Interviewer: The target is a DUF559 domain-containing protein from Hymenobacter: MFTANKNQYSKLDLKGRARRMRHEPTAAEDKLWQQLRGGQLGVKFRRQHSIDRYIVDFVCLSHKLIVELDGAGHAEPDQADYDRGRSALLEELGYCILRFSNEQALNQMDAVLAAIKTNL

The starting nanobody, numbered sequentially like the target, is: EVQLVESGGGLVQPGGSLTLSCAASGFTFSKAYMAWYRQAPGKKRELVAGINSRGSTDYDDSVKGRFTISRDNAKNSVYLQMNSLRAEDTAVYYCARNVRLPFGSFYRVWGQGTLVTVSS

Co-folded model of the target and the binder:
């Protein structure tokens, strides 16, 4: 459930891209979630969680670790500015952000999980 | 090269106090979020306390009121004052920071750790 007090980014901008507003997970997102859910790494992850005005793909709140899949990774100018401001705010709140491609999640899951564990 | 060097660990009786120090180099310390984590034997690393560039602090509930994180930007150092120590506080304590990468990614860098043993 989203709890942002100001849902100003609208459904078109929920993860910085309109595609993410459908909230239907990609195959890569679902595959990663199956590895993160249920405390399997020894910590609780949440999916599609609000931090301040932003929604993140996956987060471990207790360790301030955000994990995101960059499947919509177009580097348009407006998107780059949005991502820079988002990252700066999340950094000031203490979050580490790990980004992986969809291909990494689909084809290199062991490496993805190892990187996540290193940052817990 | 980012370096974090912890010191100040040792053996202490329950109810005692210790101050941990972390000397940092290789980055702009005054702008960095800094944190202490701990890892007890057979357990995963857990966040203890964090402090952002503006001096705002965050604590795990288990240490609130007993531990105080602070920073000295002139000495590039972060400290953890630990009071009213309990056996459950026995762990290796790690200093940590998030290193920013392009496109809003961060990864976490750890020090070597310093051992705190609370035993009668």
């Amino acid at each position: 459930m989203f709890t942002a007090n100001k849902n100003q980014y609208s459904k078109l901008d929920l993860k910085g891209r309109a595609r993410r507003m459908r909230h239907e997970p990609t195959a890569a997102e679902d595959k990663l979630w199956q590895q993160l859910r249920g405390g399997q790494l020894g910590v609780k992850f949440r999916r599609q969680h609000s931090i301040d005005r932003y929604i993140v793909d996956f987060v471990c709140l207790s360790h301030k670790l955000i994990v995101e899949l960059d499947g919509a990774g177009h580097a348009e100018p407006d998107q780059a500015d949005y991502d820079r401001g988002r990252s700066a705010l999340l950094e000031e709140l203490g979050y580490c952000i790990l980004r992986f491609s969809n291909e990494q999640a689909l084809n290199q899951m062991d490496a993805v999980l190892a990187a996540i564990k290193t940052n817990l | 090269e980012v370096q974090l060097v912890e010191s100040g660990g040792g053996l202490v009786q329950p109810g005692g106090s210790l101050t941990l120090s972390c000397a940092a180099s290789g980055f702009t310390f005054s702008k960095a979020y800094m944190a202490w984590y701990r890892q007890a034997p057979g357990k995963k690393r857990e966040l203890v306390a964090g402090i952002n560039s503006r001096g705002s602090t965050d604590y795990d509930d288990s240490v609130k009121g007993r531990f105080t994180i602070s920073r000295d930007n002139a000495k590039n150092s972060v400290y953890l004052q630990m009071n009213s120590l309990r056996a459950e506080d026995t762990a290796v304590y790690y200093c940590a920071r998030n290193v920013r990468l392009p496109f809003g990614s961060f990864y976490r860098v750890w020090g070597q750790g310093t051992l705190v043993t609370v035993s009668s």

All structures are computed, and each outcome comes from comparing predicted interfaces, not from measurement.

The binder's Arg54, in CDR2, only grazes the target's Glu92. Does R54S reduce binding?

Designer: No, predicted binding holds. Ser54 grazes the same residue, and binder Tyr33 gains contact with target Leu93. The long, charged arginine seems dispensable, but the starting design remains the reference.

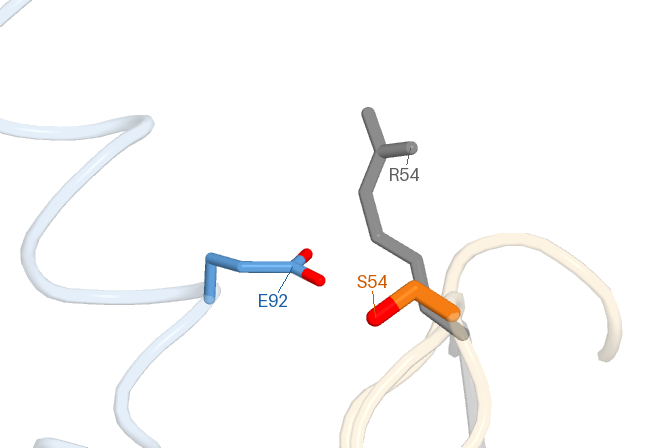
R54S beside target Glu92, with the old side chain gray, the new one orange and the target blue. Each close-up shows one of several predicted models, with close polar atoms joined by dashes; a bond that most other predictions lack is treated as absent in the text.

Interviewer: In CDR3, the backbone of Phe103 hydrogen-bonds to target Arg99. Suppose F103D were introduced. What would happen to binding?

Designer: It would probably weaken. No reliable pose emerges, and the old contact doesn't explain the loss, since aspartate can offer the same backbone bond.

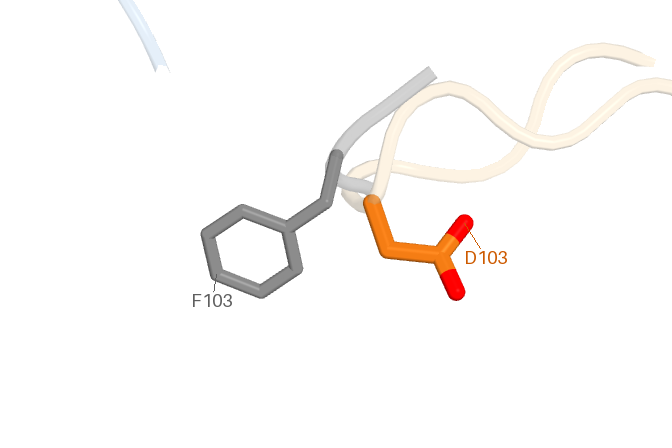
F103D, with no target residue near enough to be drawn.

Interviewer: Binder Ser53 hydrogen-bonds to target Glu92. Phe106, in CDR3, rests against target Ser87, Glu91, Cys96 and Ile97, pairing backbones with the last. Does S53R/F106Y compromise recognition?

Designer: No, predicted recognition is about the same. Tyr106 keeps the ring's contacts, while Arg53 touches target Glu92 without the hydrogen bond. Binder Tyr33 gains contact with target Leu93, and binder Arg100 loses its salt bridge to target Glu91. Gains and losses may cancel, and neither mutation is kept.

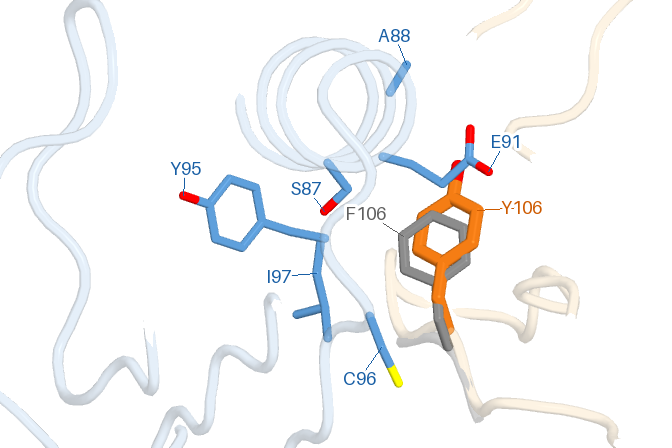
F106Y among target Ser87, Ala88, Glu91, Tyr95, Cys96 and Ile97.

Interviewer: Tyr33, in CDR1, lies against target Gly94, and binder Arg54 brushes target Glu92. Is Y33Q/R54H likely to hurt the interaction?

Designer: Yes, it likely hurts a great deal, leaving no dependable pose. Glycine exposes the target's backbone to a flat ring, so losing the tyrosine may matter, but the two mutations can't be separated.

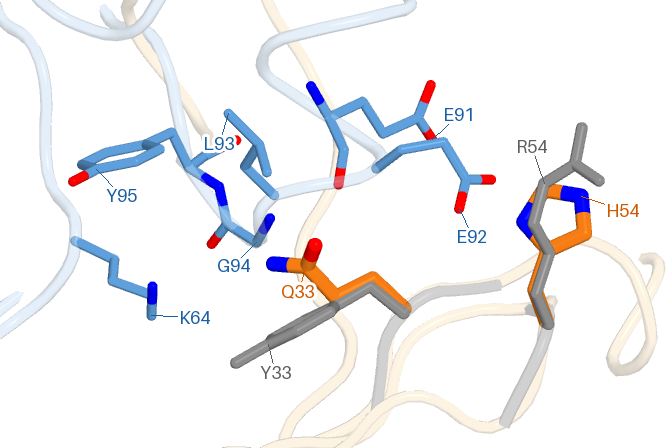
Y33Q/R54H laid onto the reference pose, with target Lys64 and Glu91 through Tyr95.

Interviewer: Arg100, in CDR3, forms a salt bridge with Glu91 on a target helix. Up, down or flat: binding after R100N?

Designer: Far down in the prediction, with the binder's placement uncertain. Asparagine is short and neutral. Since S53R/F106Y loses that bridge at no overall cost, arginine's reach or general charge may matter beyond the one pairing.

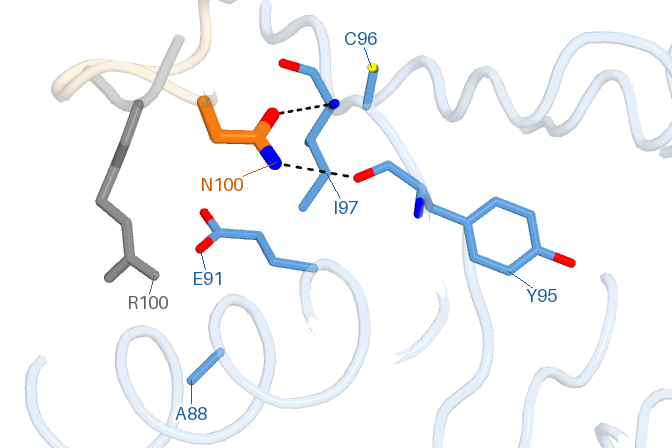
R100N near target Ala88, Glu91, Tyr95, Cys96 and Ile97.

Interviewer: R54Y/F106Y changes the binder's light contact with target Glu92 and its ring against target Cys96 and Ile97. Is that variant better, worse or a tie?

Designer: Much worse, as modelled, and without a trustworthy pose. Tyr106 is tolerated alongside S53R, so suspicion falls on the bulky ring at binder position 54, though the combination could be responsible.

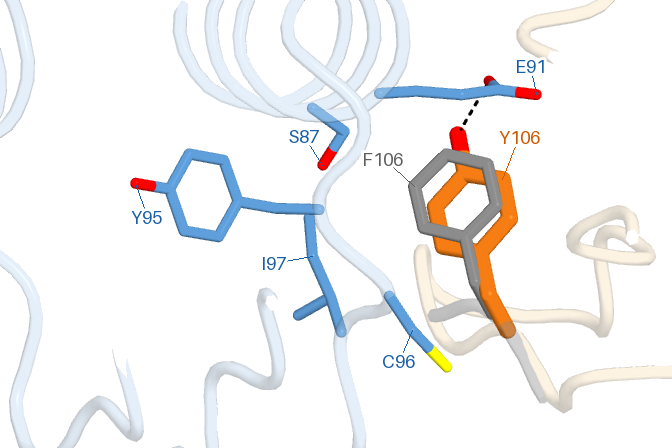
F106Y with target Ser87, Glu91, Tyr95, Cys96 and Ile97.

Interviewer: Binder Ser105 sits against target Arg99, while binder Arg54 skims target Glu92. Does R54W/S105I reduce binding?

Designer: Yes, predicted binding drops sharply, and no clear pose remains. Both new side chains are hydrophobic and replace polar ones beside charged target residues, so either could be a poor match.

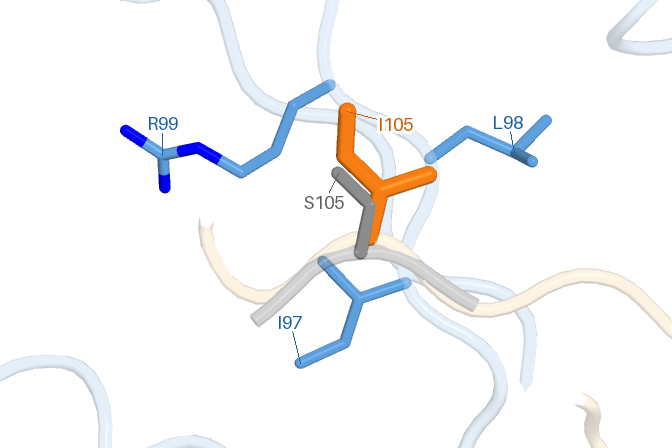
S105I beside target Ile97, Leu98 and Arg99.

Interviewer: Suppose R54S/F106Q were introduced, replacing the arginine near target Glu92 and the ring against target Ser87, Glu91, Cys96 and Ile97. What would happen?

Designer: Binding would likely improve, and this variant becomes the reference. Gln106 keeps the backbone pairing and adds hydrogen bonds to target Glu91 and the Ile97 backbone. Binder Asn52 gains a bond to target Glu92, and binder Ser105 one to the target's Arg99 backbone, while binder Asn98 loses its bond to target Gly94.

R54S alone is neutral, which points to F106Q. A flexible, unbranched side chain may fit between the target's helix and strand better than a ring.

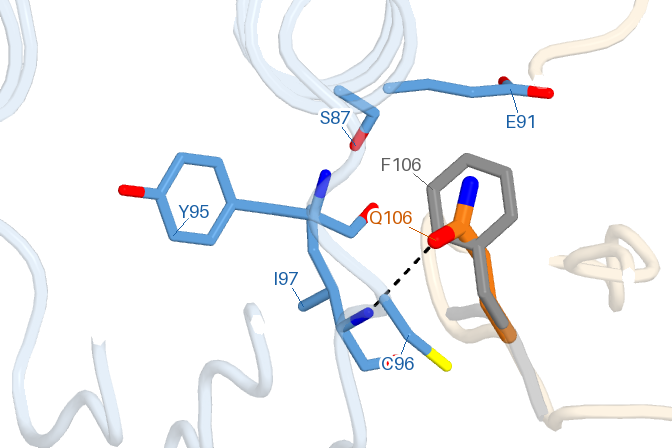
F106Q among target Ser87, Glu91, Tyr95, Cys96 and Ile97.

Interviewer: Binder Tyr33 now covers target Leu93 and Gly94. Does Y33R compromise recognition?

Designer: Yes, predicted recognition suffers badly, with no settled pose. This single mutation suggests that the patch prefers an aromatic face to a flexible, charged chain.

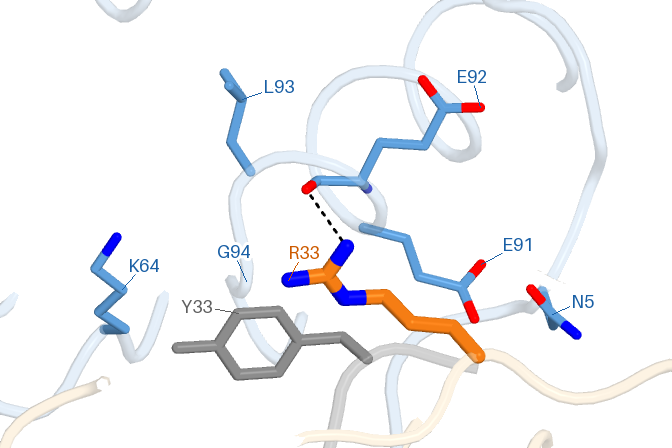
Y33R with target Asn5, Lys64 and Glu91 through Gly94.

Interviewer: Binder Gly104 hardly touches target Ser87, Ile97 and Arg99, and binder Gln106 bonds to target Glu91 and Ile97. Is G104E/Q106V likely to hurt?

Designer: Yes, it likely hurts severely. Glu104 forms a salt bridge with target Arg99 but approaches the like-charged target Asp83. Val106 keeps the backbone pairing without glutamine's side-chain bonds, and binder Ser105 loses its hold on target Arg99. Repulsion, reduced loop flexibility or valine's branching could each contribute.

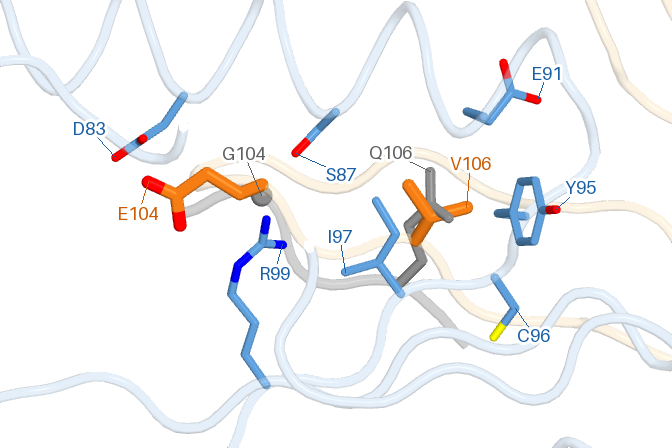
G104E/Q106V with target residues including Asp83, Ser87, Glu91, Ile97 and Arg99.

Interviewer: Lys31, in CDR1, grazes target Glu92. Asn98, in CDR3, bonds to the target's Tyr95 backbone and touches its Cys96. Up, down or flat after K31H/N98I?

Designer: Predicted binding is steeply down, and the pose is unresolved. Isoleucine's side chain cannot hydrogen-bond to the target's backbone, a plausible cause, although K31H may share the blame.

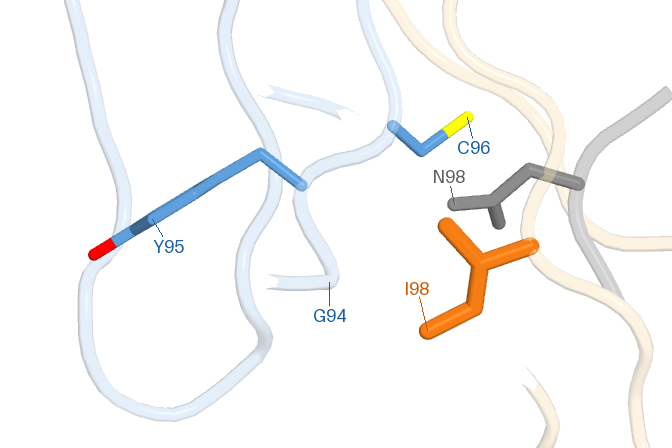
N98I laid onto the reference pose, beside target Gly94, Tyr95 and Cys96.

Interviewer: Asp58, in CDR2, forms a salt bridge with target Lys64, and binder Phe103 now just brushes target Arg99. How would you tag D58G/F103R: better, worse or tie?

Designer: Worse by a wide predicted margin, with no credible placement. Glycine removes the bridging charge, and the new arginine might be repelled by target Arg99. Either could account for it.

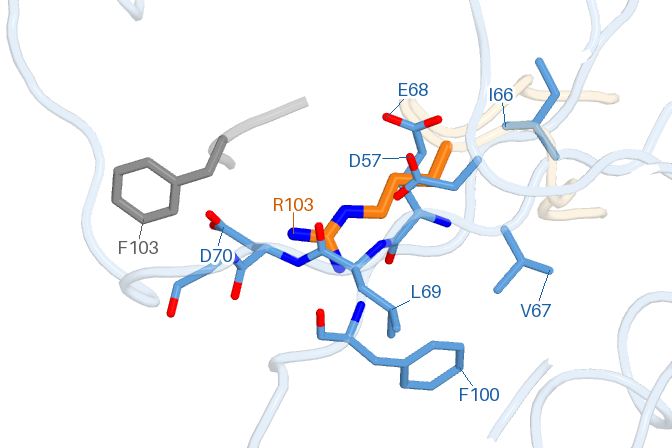
F103R laid onto the reference pose, with target Asp57, Ile66 through Gly71, and Phe100.

Interviewer: Binder Lys31 scarcely reaches target Glu92, whereas binder Gln106 bonds to target Glu91 and Ile97. Does K31R/Q106F reduce binding?

Designer: Yes, computed binding falls greatly. Arg31 stays peripheral, and Phe106 resumes its old packing without glutamine's side-chain bonds. Binder Phe103 reaches target His74, but binder Asn52 loses a bond to the target's Glu92 backbone, and binder Ser105 its packing against target Arg99. That fits a preference for glutamine over the ring, though K31R isn't tested alone.

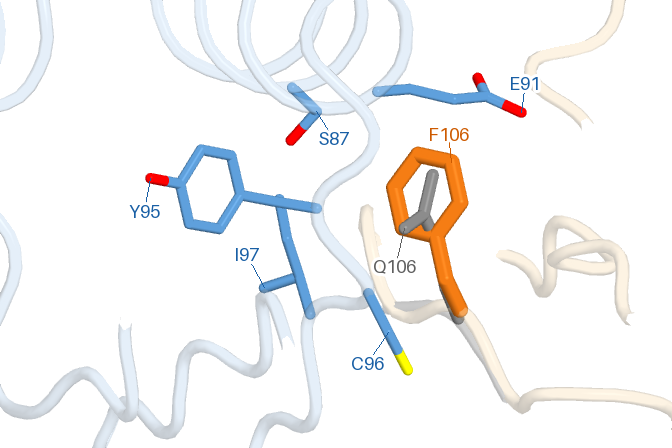
Q106F against target Ser87, Glu91, Tyr95, Cys96 and Ile97.

Interviewer: Arg108, in CDR3, bonds to the backbones of target His63, Lys64 and Asn119, and leans on target Cys96. What would happen with R108A?

Designer: Binding would probably weaken drastically, and no convincing pose is found. Arginine's long side chain can donate hydrogen bonds to several backbone carbonyls at once, so alanine likely removes an anchor.

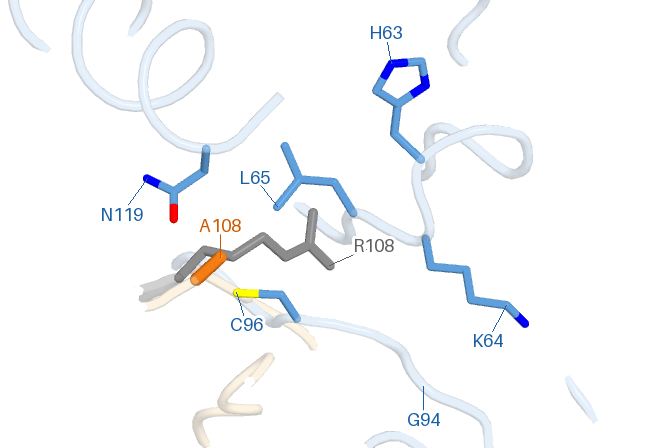
R108A laid onto the reference pose, with target His63, Lys64, Leu65, Gly94, Cys96 and Asn119.

Interviewer: Its binder neighbor Tyr107 only skims target Cys96, Leu98 and Asn119. Does Y107R compromise recognition?

Designer: No, predicted recognition improves, and Y107R joins the reference. Arg107 makes only glancing contact with target Cys96 and Asn119, so the contacts don't explain the gain.

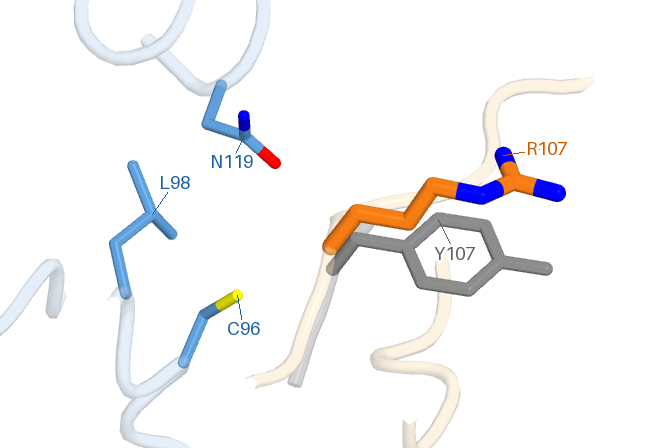
Y107R near target Cys96, Leu98 and Asn119.

Interviewer: Binder Tyr33 covers target Leu93 and Gly94, and binder Arg108 bonds to target His63, Lys64 and Asn119. Could you tell me whether Y33E/R108L is likely to hurt?

Designer: Yes, a large loss is expected, with no reliable pose. Glutamate gives up the ring, and leucine lacks arginine's hydrogen-bond donors. Both positions also suffer when mutated singly, so both may contribute.

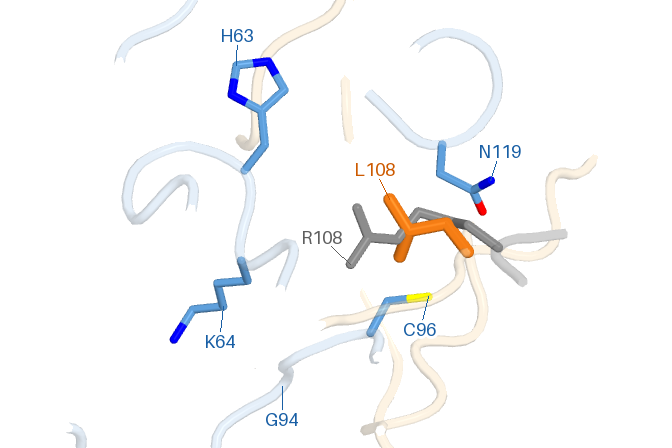
R108L laid onto the reference pose, with target His63, Lys64, Gly94, Cys96 and Asn119.

Interviewer: Binder Ser53 bonds to target Glu92, and binder Asn98 now bonds to the backbones of target Gly94 and Tyr95. Up, down or flat after S53D/N98Q?

Designer: Far down, as predicted binding goes, and the pose is uncertain. Aspartate may repel target Glu92, and glutamine's extra carbon may misalign the bonds to the backbone. Neither effect is isolated.

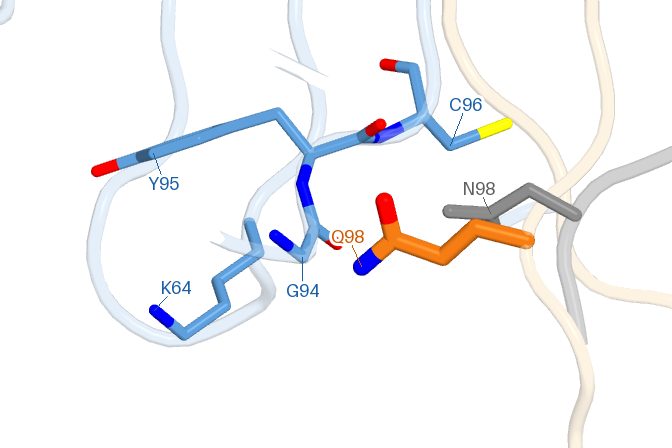
N98Q laid onto the reference pose, with target Lys64, Gly94, Tyr95 and Cys96.

Interviewer: The binder's Gly104 backbone now bonds to target Arg99, and its Gln106 to target Glu91 and Ile97. Is G104A/Q106M better, worse or a tie?

Designer: A predicted tie, so the reference stands. Both new residues keep the backbone bonds, Met106 lies against target Glu91, Cys96 and Ile97, and binder Ser105 gains a bond to the target's Ile97 backbone. Glutamine's side-chain bonds are gone, so the flexible, unbranched shape it shares with methionine may matter as much as its polarity.

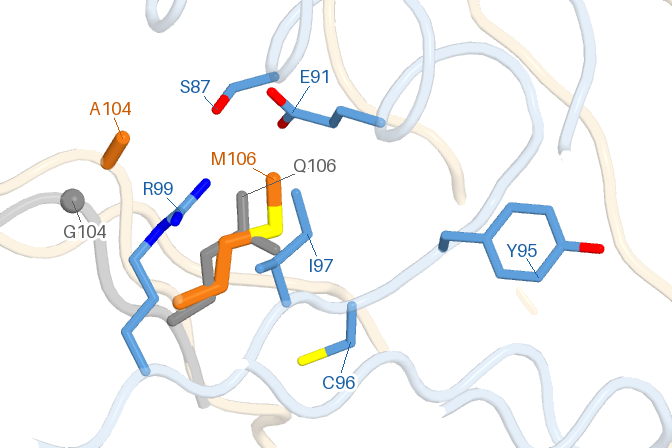
G104A/Q106M with target Ser87, Glu91, Tyr95, Cys96, Ile97 and Arg99.

Interviewer: Which design ranks highest overall?

Designer: The R54S/F106Q/Y107R variant, predicted to bind far better than the start and with a confidently modelled interface: EVQLVESGGGLVQPGGSLTLSCAASGFTFSKAYMAWYRQAPGKKRELVAGINSSGSTDYDDSVKGRFTISRDNAKNSVYLQMNSLRAEDTAVYYCARNVRLPFGSQRRVWGQGTLVTVSS

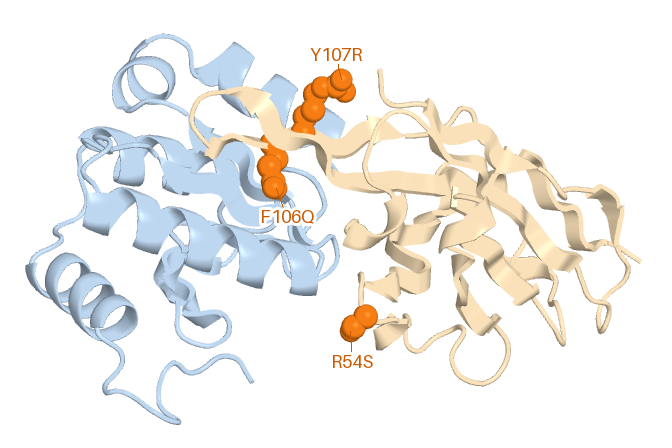
The whole final complex, target pale blue and binder pale orange, with the R54S/F106Q/Y107R side chains as orange spheres.

Interviewer: What does this target want from a binder?

Designer: The predictions favor a CDR3 that hydrogen-bonds to the target's exposed backbone. Binder Asn98 meets target Gly94 and Tyr95, binder residues 104 to 106 follow the target strand at Ile97 and Arg99, and binder Arg108 links target His63, Lys64 and Asn119. They favor glutamine at binder position 106, with methionine comparable alongside Ala104, and arginine at 107 for reasons that remain unclear.

Around that core, they favor the binder's aromatic Tyr33 over target Leu93 and Gly94, its long, positive Arg100 near target Glu91, and its small, polar Asn52 and Ser53 beside target Glu92. Binder Asp58 pairs with target Lys64. The framework's Tyr37, Lys44, Arg45, Leu47 and Trp110 also make contact, though no variant tests them.

On the binder, the predictions argue most directly against replacing Tyr33, shortening Arg100 or Arg108, or putting aspartate at 103. Less certainly, because the evidence comes from paired mutations, they also discourage rings at 54, acids at 53 or 104, branched hydrophobic residues at 105 or 106, and replacing Asp58 or Asn98.